Mutating an antibody Fv against a CpXC domain protein

The surface covered by this antibody Fv, on a CpXC domain-containing protein from Eubacteriales, consisted of a helix and neighboring loops. It mixed charged and polar side chains with small hydrophobic patches and exposed backbone.

Target sequence: MCKNCGQIHFYDRFRSTLQYSHEISKIRGLVDCGDMVVESGTIPLEEVRGEIRGYFRHEVRCTICGQRFAVWLDTSDGSGGLSPLN

Starting Fv: VH: EVQLVESGGNLVQPGGSLRLSCEVSGFTLDDYAISWVRQAPGQGLEWLSIIVGEFLINYAESVKDRFTISRPDSKNTLYLQMNSLRAEDTGTYFCARFDDEDDKLSSVWGQGTTVTVSS VL: DIQMTQSPSSLSASVGDRVTITCQASQDFKLGLNWYQQKPGKAPKLLIYGASNLQTGVSSKFSGSGSGTHFTLTISSLQPEDIATYYCQQDLSLSISFGGGTKVEIK

The predicted pose of the binder on its target:
């Protein structure tokens, strides 16, 4: 993974919405500057704001090294995580 | 050492505006969640606003049309712009850092700044 | 919005008493609840996070329990330095709420 991708933390599950929010804020910054692109998402990434309730999943790719990630959260059951994709 | 210092509290007439500052040291705002919380005299804590990094912002319903949290061009200063102030906004205003690294929640609070809204 | 109802709103107990404070949430939340202590004129201090985990540097006289919608904070032996107001708090969905507080006094 490249230096910019190395700042993304992996989670088997999020233990708080703060952990999710922190990683989504980092990913959004990387997308805004062109270092990542969103490949799919349940909603536009910029619409993850305010009260975070429901199911969210985004798949993103680094434009520098090509590494892909999935980030997701389901607040109805507390499931979620952040992991690399092939 | 991690510190947060609030400033800008003052006496203001109803309908007025005030900008509070939270100056942080020992960390940068980029990596953390910061909240504004207030406490009226003799009352409980009331959460007002949170910012996580640059992009994720939320407000309590009671203030979302009047208060704005921001951190323009700064890694160490956070603002709370308060407009259309009312007597019920009187209180001590804290900024607080919340961090949930390694599944250990931590919080660090400032000492607060006092806002009085009175005719 | 999750509303937090704390009870009692105040209590008086003797030195050495076991004190229990309760917090009820309006919804079952899958993530934990936190407890804070605030002494007069001071900022709040985190005691318990995730319903039951003791914060570093906090006395083991404090303990937390509960899940779902019902949570408790226990002070095993009340001492004069424990005179404070105690708040429960949750942080679901970038929304933070505090309970109304429980003022603890020595009688």
């Amino acid at each position: 993974m490249c230096k910019n991708c190395g700042q993304i933390h992996f989670y088997d599950r999020f233990r708080s919405t703060l952990q999710y929010s922190h990683e989504i804020s980092k990913i959004r910054g990387l997308v805004d500057c062109g270092d990542m692109v969103v490949e799919s998402g349940t909603i536009p990434l910029e619409e993850v704001r305010g009260e975070i309730r429901g199911y969210f999943r985004h798949e993103v790719r680094c434009t520098i090294c090509g590494q892909r990630f999935a980030v997701w959260l389901d607040t109805s059951d507390g499931s979620g995580g952040l992991s690399p994709l092939n | 050492e991690v510190q947060l210092v609030e400033s800008g509290g003052n006496l203001v007439q109803p309908g007025g505006s005030l900008r509070l500052s939270c100056e942080v040291s020992g960390f940068t705002l980029d990596d953390y969640a910061i909240s504004w919380v207030r406490q009226a005299p003799g009352q409980g804590l009331e959460w007002l606003s949170i910012i996580v990094g640059e992009f994720l912002i939320n407000y309590a319903e009671s203030v979302k049309d009047r208060f704005t949290i921001s951190r323009p061009d700064s890694k160490n200063t956070l603002y709370l712009q308060m407009n259309s102030l009312r007597a019920e906004d009187t209180g001590t205003y804290f900024c607080a850092r919340f961090d949930d690294e390694d599944d250990k929640l931590s919080s660090v609070w400032g000492q607060g700044t006092t806002v009085t809204v009175s005719s | 919005d999750i509303q937090m109802t704390q009870s009692p709103s105040s209590l008086s107990a003797s030195v050495g008493d076991r004190v229990t404070i309760t917090c009820q949430a309006s919804q079952d939340f899958k993530l934990g609840l936190n407890w804070y202590q605030q002494k007069p004129g001071k900022a709040p201090k985190l005691l318990i996070y995730g319903a039951s985990n003791l914060q570093t540097g906090v006395s083991s006289k404090f303990s937390g329990s509960g899940s779902g919608t019902h949570f408790t904070l226990t002070i095993s032996s009340l001492q004069p330095e424990d005179i404070a107001t105690y708040y429960c708090q949750q942080d679901l969905s970038l929304s933070i709420s505090f309970g109304g507080g429980t003022k603890v006094e020595i009688k």

All structures and binding effects described here were inferred by computation, not observed. Binder residues are marked HC (heavy chain) or LC (light chain), and unmarked residues belong to the target. Numbering is sequential along each chain, not an antibody scheme. Each variant was built on, and compared with, the best design so far.

1. HC V52E + LC L94Q altered a valine lying against S21 and H22 and a leucine against G50 and I52. Predicted binding was greatly reduced, and the starting design stayed. No reliable pose emerged, so the cost of placing polar groups at these contacts could only be suspected.

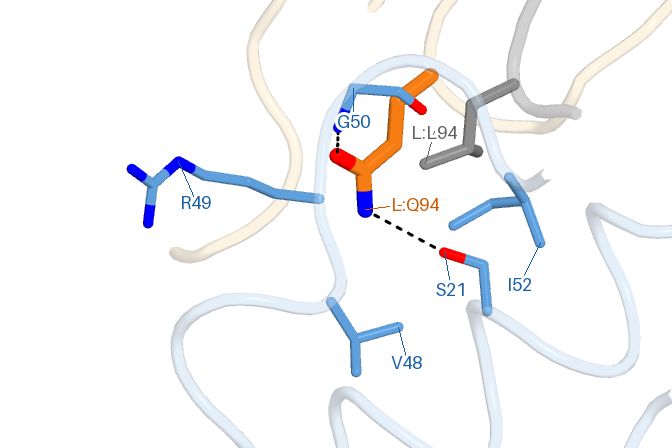
LC L94Q near S21, G50 and I52, with the old side chain gray, the new one orange and target residues blue. The close-ups each come from a single predicted structure, whose polar contacts are dashed; the text goes by what most predictions agree on, which may be fewer bonds.

2. LC G32T + LC L92Y changed a CDR-L1 glycine without lasting contact and a CDR-L3 leucine that grazed T17. The pair was computed to be favorable and was kept. The tyrosine rested on R53, the threonine brushed R15, and HC D100 gained a salt bridge to R15. Aromatic rings pair well with arginine, which may have contributed.

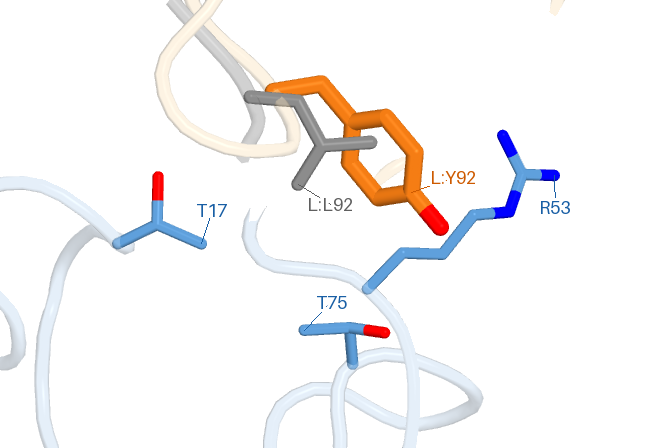
LC L92Y with T17, R53 and T75.

3. HC L56F + LC T32S replaced a CDR-H2 leucine touching S21, I24 and S25, and the threonine near R15. The variant was inferior by the score and was dropped. Phenylalanine additionally reached V48, R49 and I52, and serine bonded to the R15 backbone. Hydrogen bonds to S25 and I52 disappeared elsewhere, perhaps because the ring displaced its neighbors.

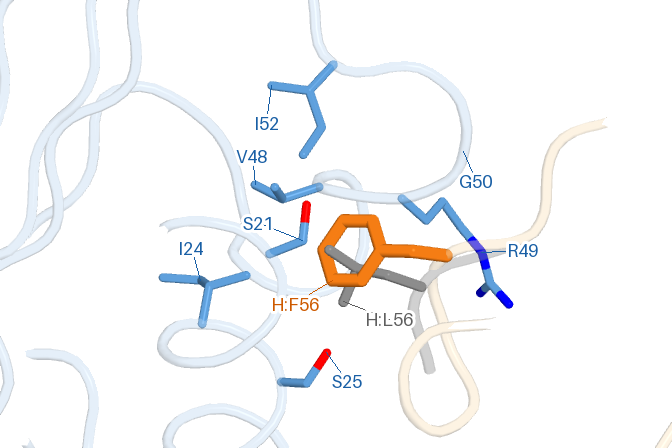
HC L56F among S21, I24, S25, V48, R49 and I52.

4. HC K104P + LC S93K changed a CDR-H3 lysine skimming R15 and a serine that touched E51 and bonded to the I52 backbone. The predicted effect was negative, so neither was retained. The new lysine paired with E51 but approached the positive R53. Proline met R15, which lost its salt bridge to HC D100. Either electrostatic change could have outweighed the gains.

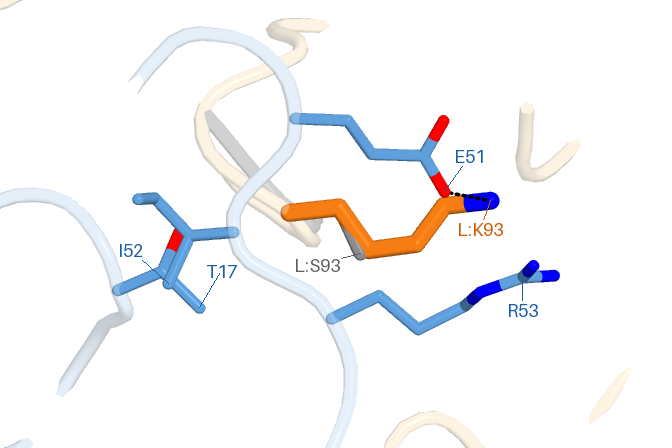
LC S93K beside E51, I52 and R53.

5. HC L56I + LC S93I revisited the leucine on the target helix and the serine beside E51 and I52. Predicted binding improved, and both were carried forward. HC I56 traded I24 for R49, while LC I93 lay across E51, I52 and R53. An uncharged, branched side chain plausibly suited the carbon-rich parts of this mixed-charge loop.

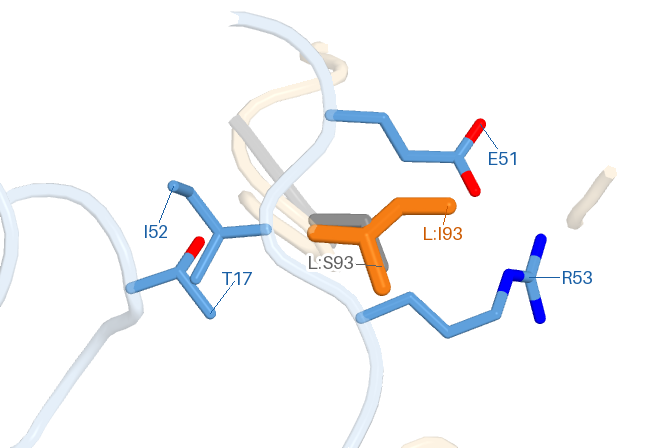
LC S93I with T17, E51, I52 and R53.

6. HC D100Y + LC D91Y + LC Y92H replaced, respectively, an aspartate loosely near Y11, R15 and Q19, an aspartate hydrogen-bonded to T17 and the L18 backbone, and a tyrosine by then only grazing T17, R53 and T75. Expected to be a weaker binder, the variant was discarded. The pose moved, both new tyrosines merely brushed L18, and histidine made no stable contact. Losing the LC D91 bonds was one likely cause.

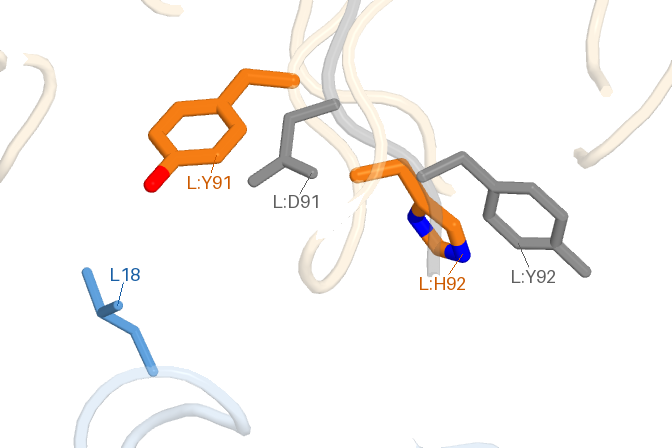
LC D91Y + LC Y92H near L18, with the old binder overlaid on the new pose.

7. HC N58G + LC Q55P + LC I93S changed an asparagine on G50, a noncontacting CDR-L2 glutamine, and the isoleucine spanning E51 to R53. The set was computed to be unfavorable and was not kept. Glycine scarcely reached G50, and serine only grazed T17, suggesting a loosened hold on the loop around I52.

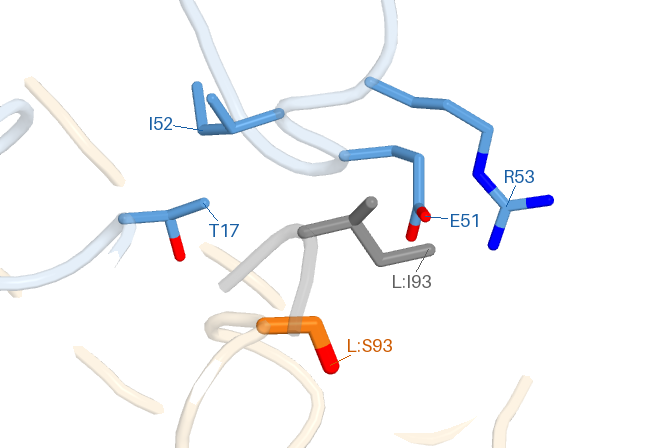
LC I93S beside T17, E51, I52 and R53.

8. HC A33P replaced a CDR-H1 alanine in faint contact with L18. This single mutation was superior by the score and was adopted. Proline fitted against L18 and H22, while HC F98 gained contact with L18 and HC D100 with H22. Its compact ring probably filled space against the helix and may have steadied the loop.

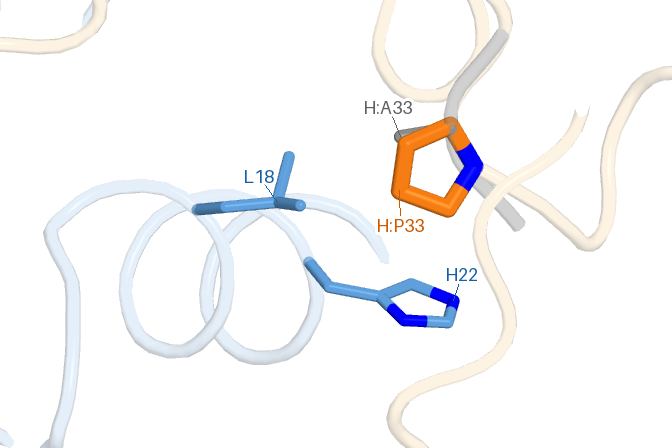
HC A33P with L18 and H22.

9. LC Y92L + LC L94R exchanged the lightly engaged tyrosine and a leucine nestled against L18, S21 and I52. Predicted binding was sharply reduced, and both were rejected. LC L92 made a backbone hydrogen bond to T17, but arginine lay toward R49, G50 and E51. Vacating the hydrophobic patch probably cost more than those contacts returned.

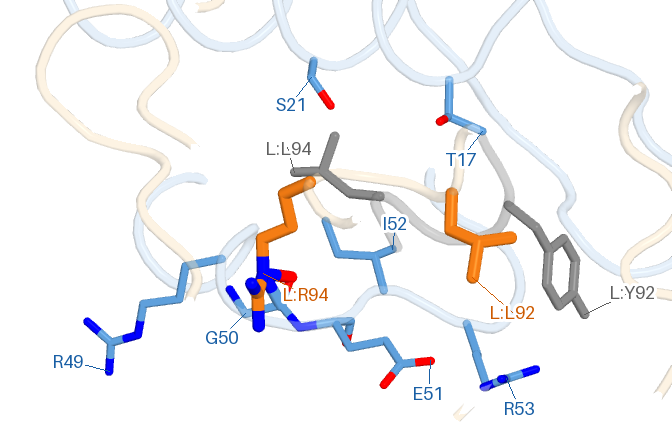
LC L94R + LC Y92L with T17, S21 and R49 through R53.

10. HC D103Y + LC D91F replaced an aspartate just reaching R15 and the aspartate bonded to T17 and L18. The predicted effect was strongly negative, leaving the best design so far in place. Tyrosine found no steady partner. Phenylalanine touched L18 but could not accept the former hydrogen bonds, again suggesting a need for polarity there.

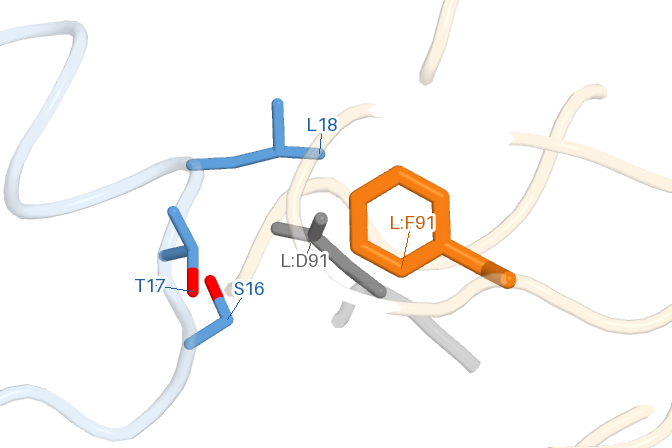
LC D91F beside S16, T17 and L18.

11. HC P33Y + HC N58L + HC D102M altered the proline on L18 and H22, the asparagine on G50, and an aspartate brushing H9 and Y11. The variant was expected to be a much weaker binder and was abandoned. All three new residues made contact, with tyrosine bonding to the L18 backbone. However, HC F98 lost L18 and HC D100 lost H22, possibly through crowding by the larger ring.

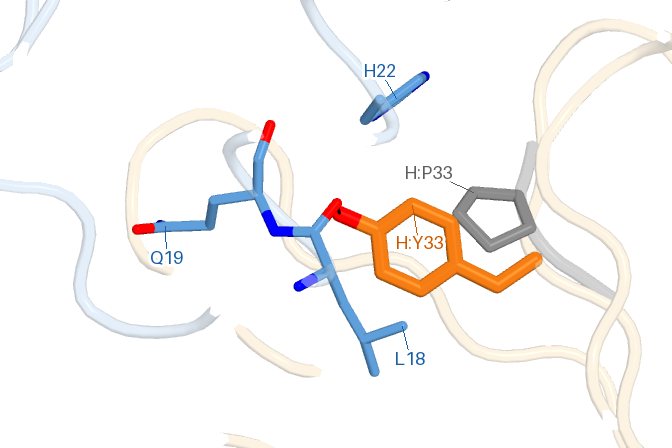
HC P33Y with L18, Q19 and H22.

12. HC Y32W + HC F98I + LC L31S changed a tyrosine grazing H22, a phenylalanine on L18, and a leucine on R15 and S16. The predicted effect was positive, making this the best design so far. Tryptophan settled against H22 and serine bonded to the R15 backbone, although isoleucine hardly reached L18. HC D31 also engaged S25 and K26. Any of these gains could have helped.

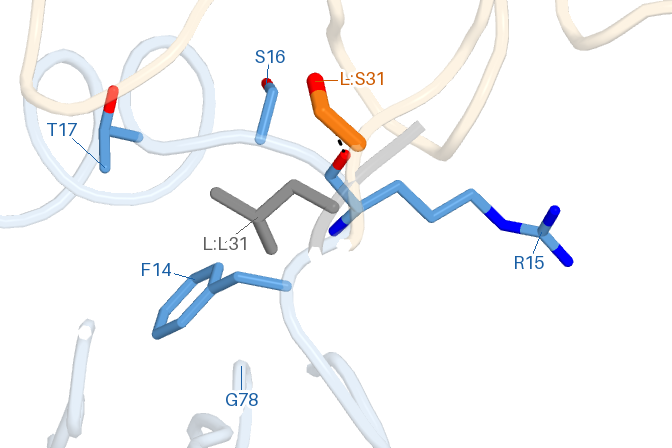
LC L31S near R15, S16, T17 and G78.

13. HC D102E + LC Y92S + LC L94G replaced an aspartate contacting H9 and Y11, the tyrosine near T17, R53 and T75, and the leucine on L18, S21 and I52. Predicted binding was reduced, and none was kept. Glutamate preserved the aspartate's contacts, whereas serine and glycine made only glancing ones. The missing leucine side chain seemed the likeliest explanation.

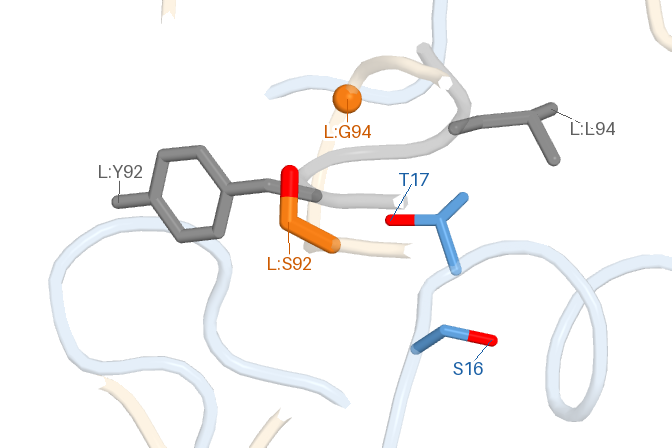
LC L94G + LC Y92S near S16 and T17, with the old binder overlaid on the new pose.

14. HC P33S + HC D103N + LC K30I changed the proline on L18 and H22, an aspartate by then salt-bridged to R15 and bonded to Q19, and a lysine on D77 and G78. The combination was computed to be unfavorable and was set aside. Contact faded at all three positions, so lost packing and lost charge were both plausible causes.

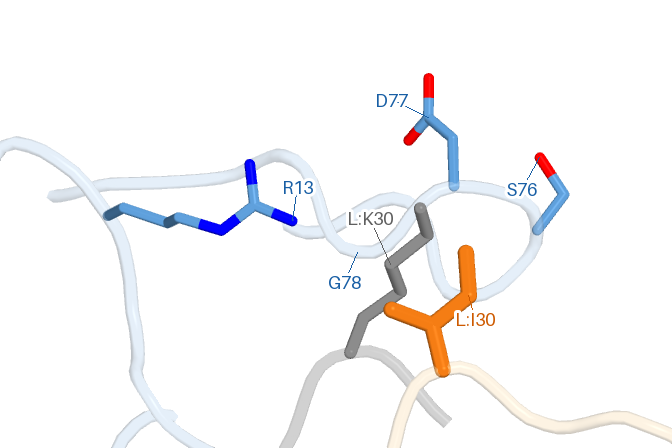
LC K30I with R13, S76, D77 and G78.

15. HC E101Q neutralized a glutamate that bonded to H9 and sat near both K26 and E23. Predicted binding was essentially unchanged, and glutamate stayed. Glutamine preserved the H9 contacts. Losing attraction to K26 may have been balanced by relief of repulsion from E23.

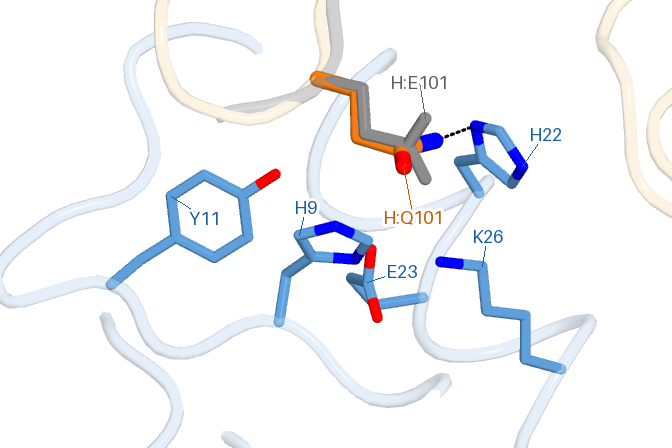
HC E101Q among H9, E23 and K26.

16. HC D31Y + LC Y92R replaced an aspartate that bonded to S25 and touched K26, and the tyrosine skimming T17, R53 and T75. The variant was inferior by the score and was not adopted. The new tyrosine covered S25, K26 and G29 without the S25 hydrogen bond, and arginine bonded to T17 through its backbone. Lost CDR-H2 packing on S25, R49 and G50 may have mattered.

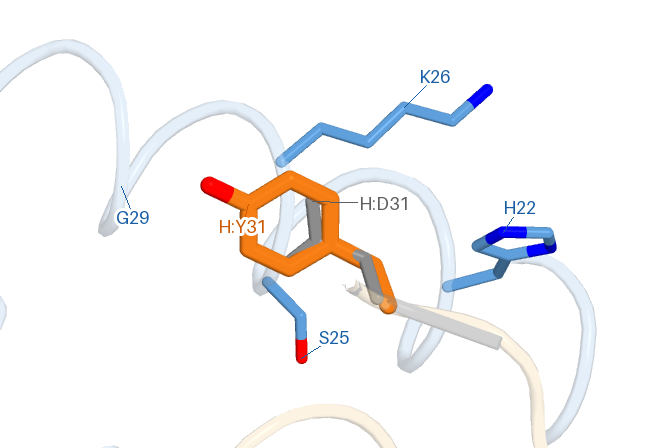
HC D31Y with H22, S25, K26 and G29.

Variant 12 was the best overall. It had a confidently modelled interface and was expected to be a much stronger binder than the start. It carried HC Y32W + A33P + L56I + F98I and LC L31S + G32T + L92Y + S93I.

Final Fv: VH: EVQLVESGGNLVQPGGSLRLSCEVSGFTLDDWPISWVRQAPGQGLEWLSIIVGEFIINYAESVKDRFTISRPDSKNTLYLQMNSLRAEDTGTYFCARIDDEDDKLSSVWGQGTTVTVSS VL: DIQMTQSPSSLSASVGDRVTITCQASQDFKSTLNWYQQKPGKAPKLLIYGASNLQTGVSSKFSGSGSGTHFTLTISSLQPEDIATYYCQQDYILSISFGGGTKVEIK

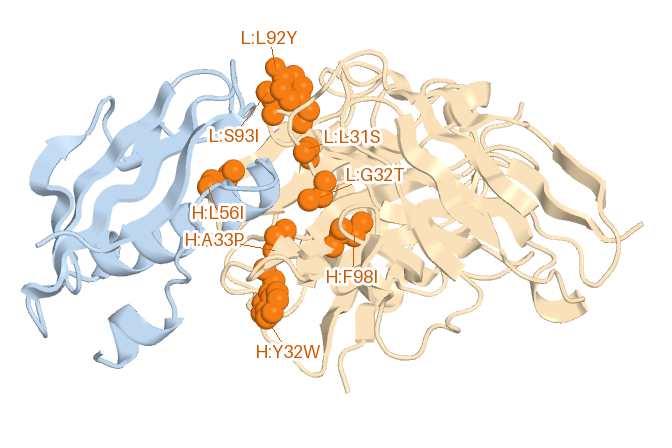
The final complex, with the target pale blue, the binder pale orange and side chains that differ from the start as orange spheres.

On the target helix, the predictions favored compact packing on L18 and H22 by HC P33, the only gain isolated by a single mutation. HC W32 and HC I56 also lay against the helix, though both arrived with other mutations. In CDR-L3, the favored designs combined a hydrogen-bond acceptor at LC D91, facing T17, with aliphatic side chains at LC I93 and LC L94 around I52. They also kept an aromatic LC Y92, despite its light contacts. Around R15 they used the small polar LC S31 and LC T32 and the acidic HC D103, whereas the charge of HC E101 appeared dispensable.

The predictions disfavored variants with aromatics replacing LC D91, with glutamine, arginine or glycine replacing LC L94, with lysine at LC position 93, or with large rings at HC positions 33 and 56. Those warnings came from combined mutations, but together they suggested that new contacts seldom repaid the loss of established hydrogen bonds and close packing.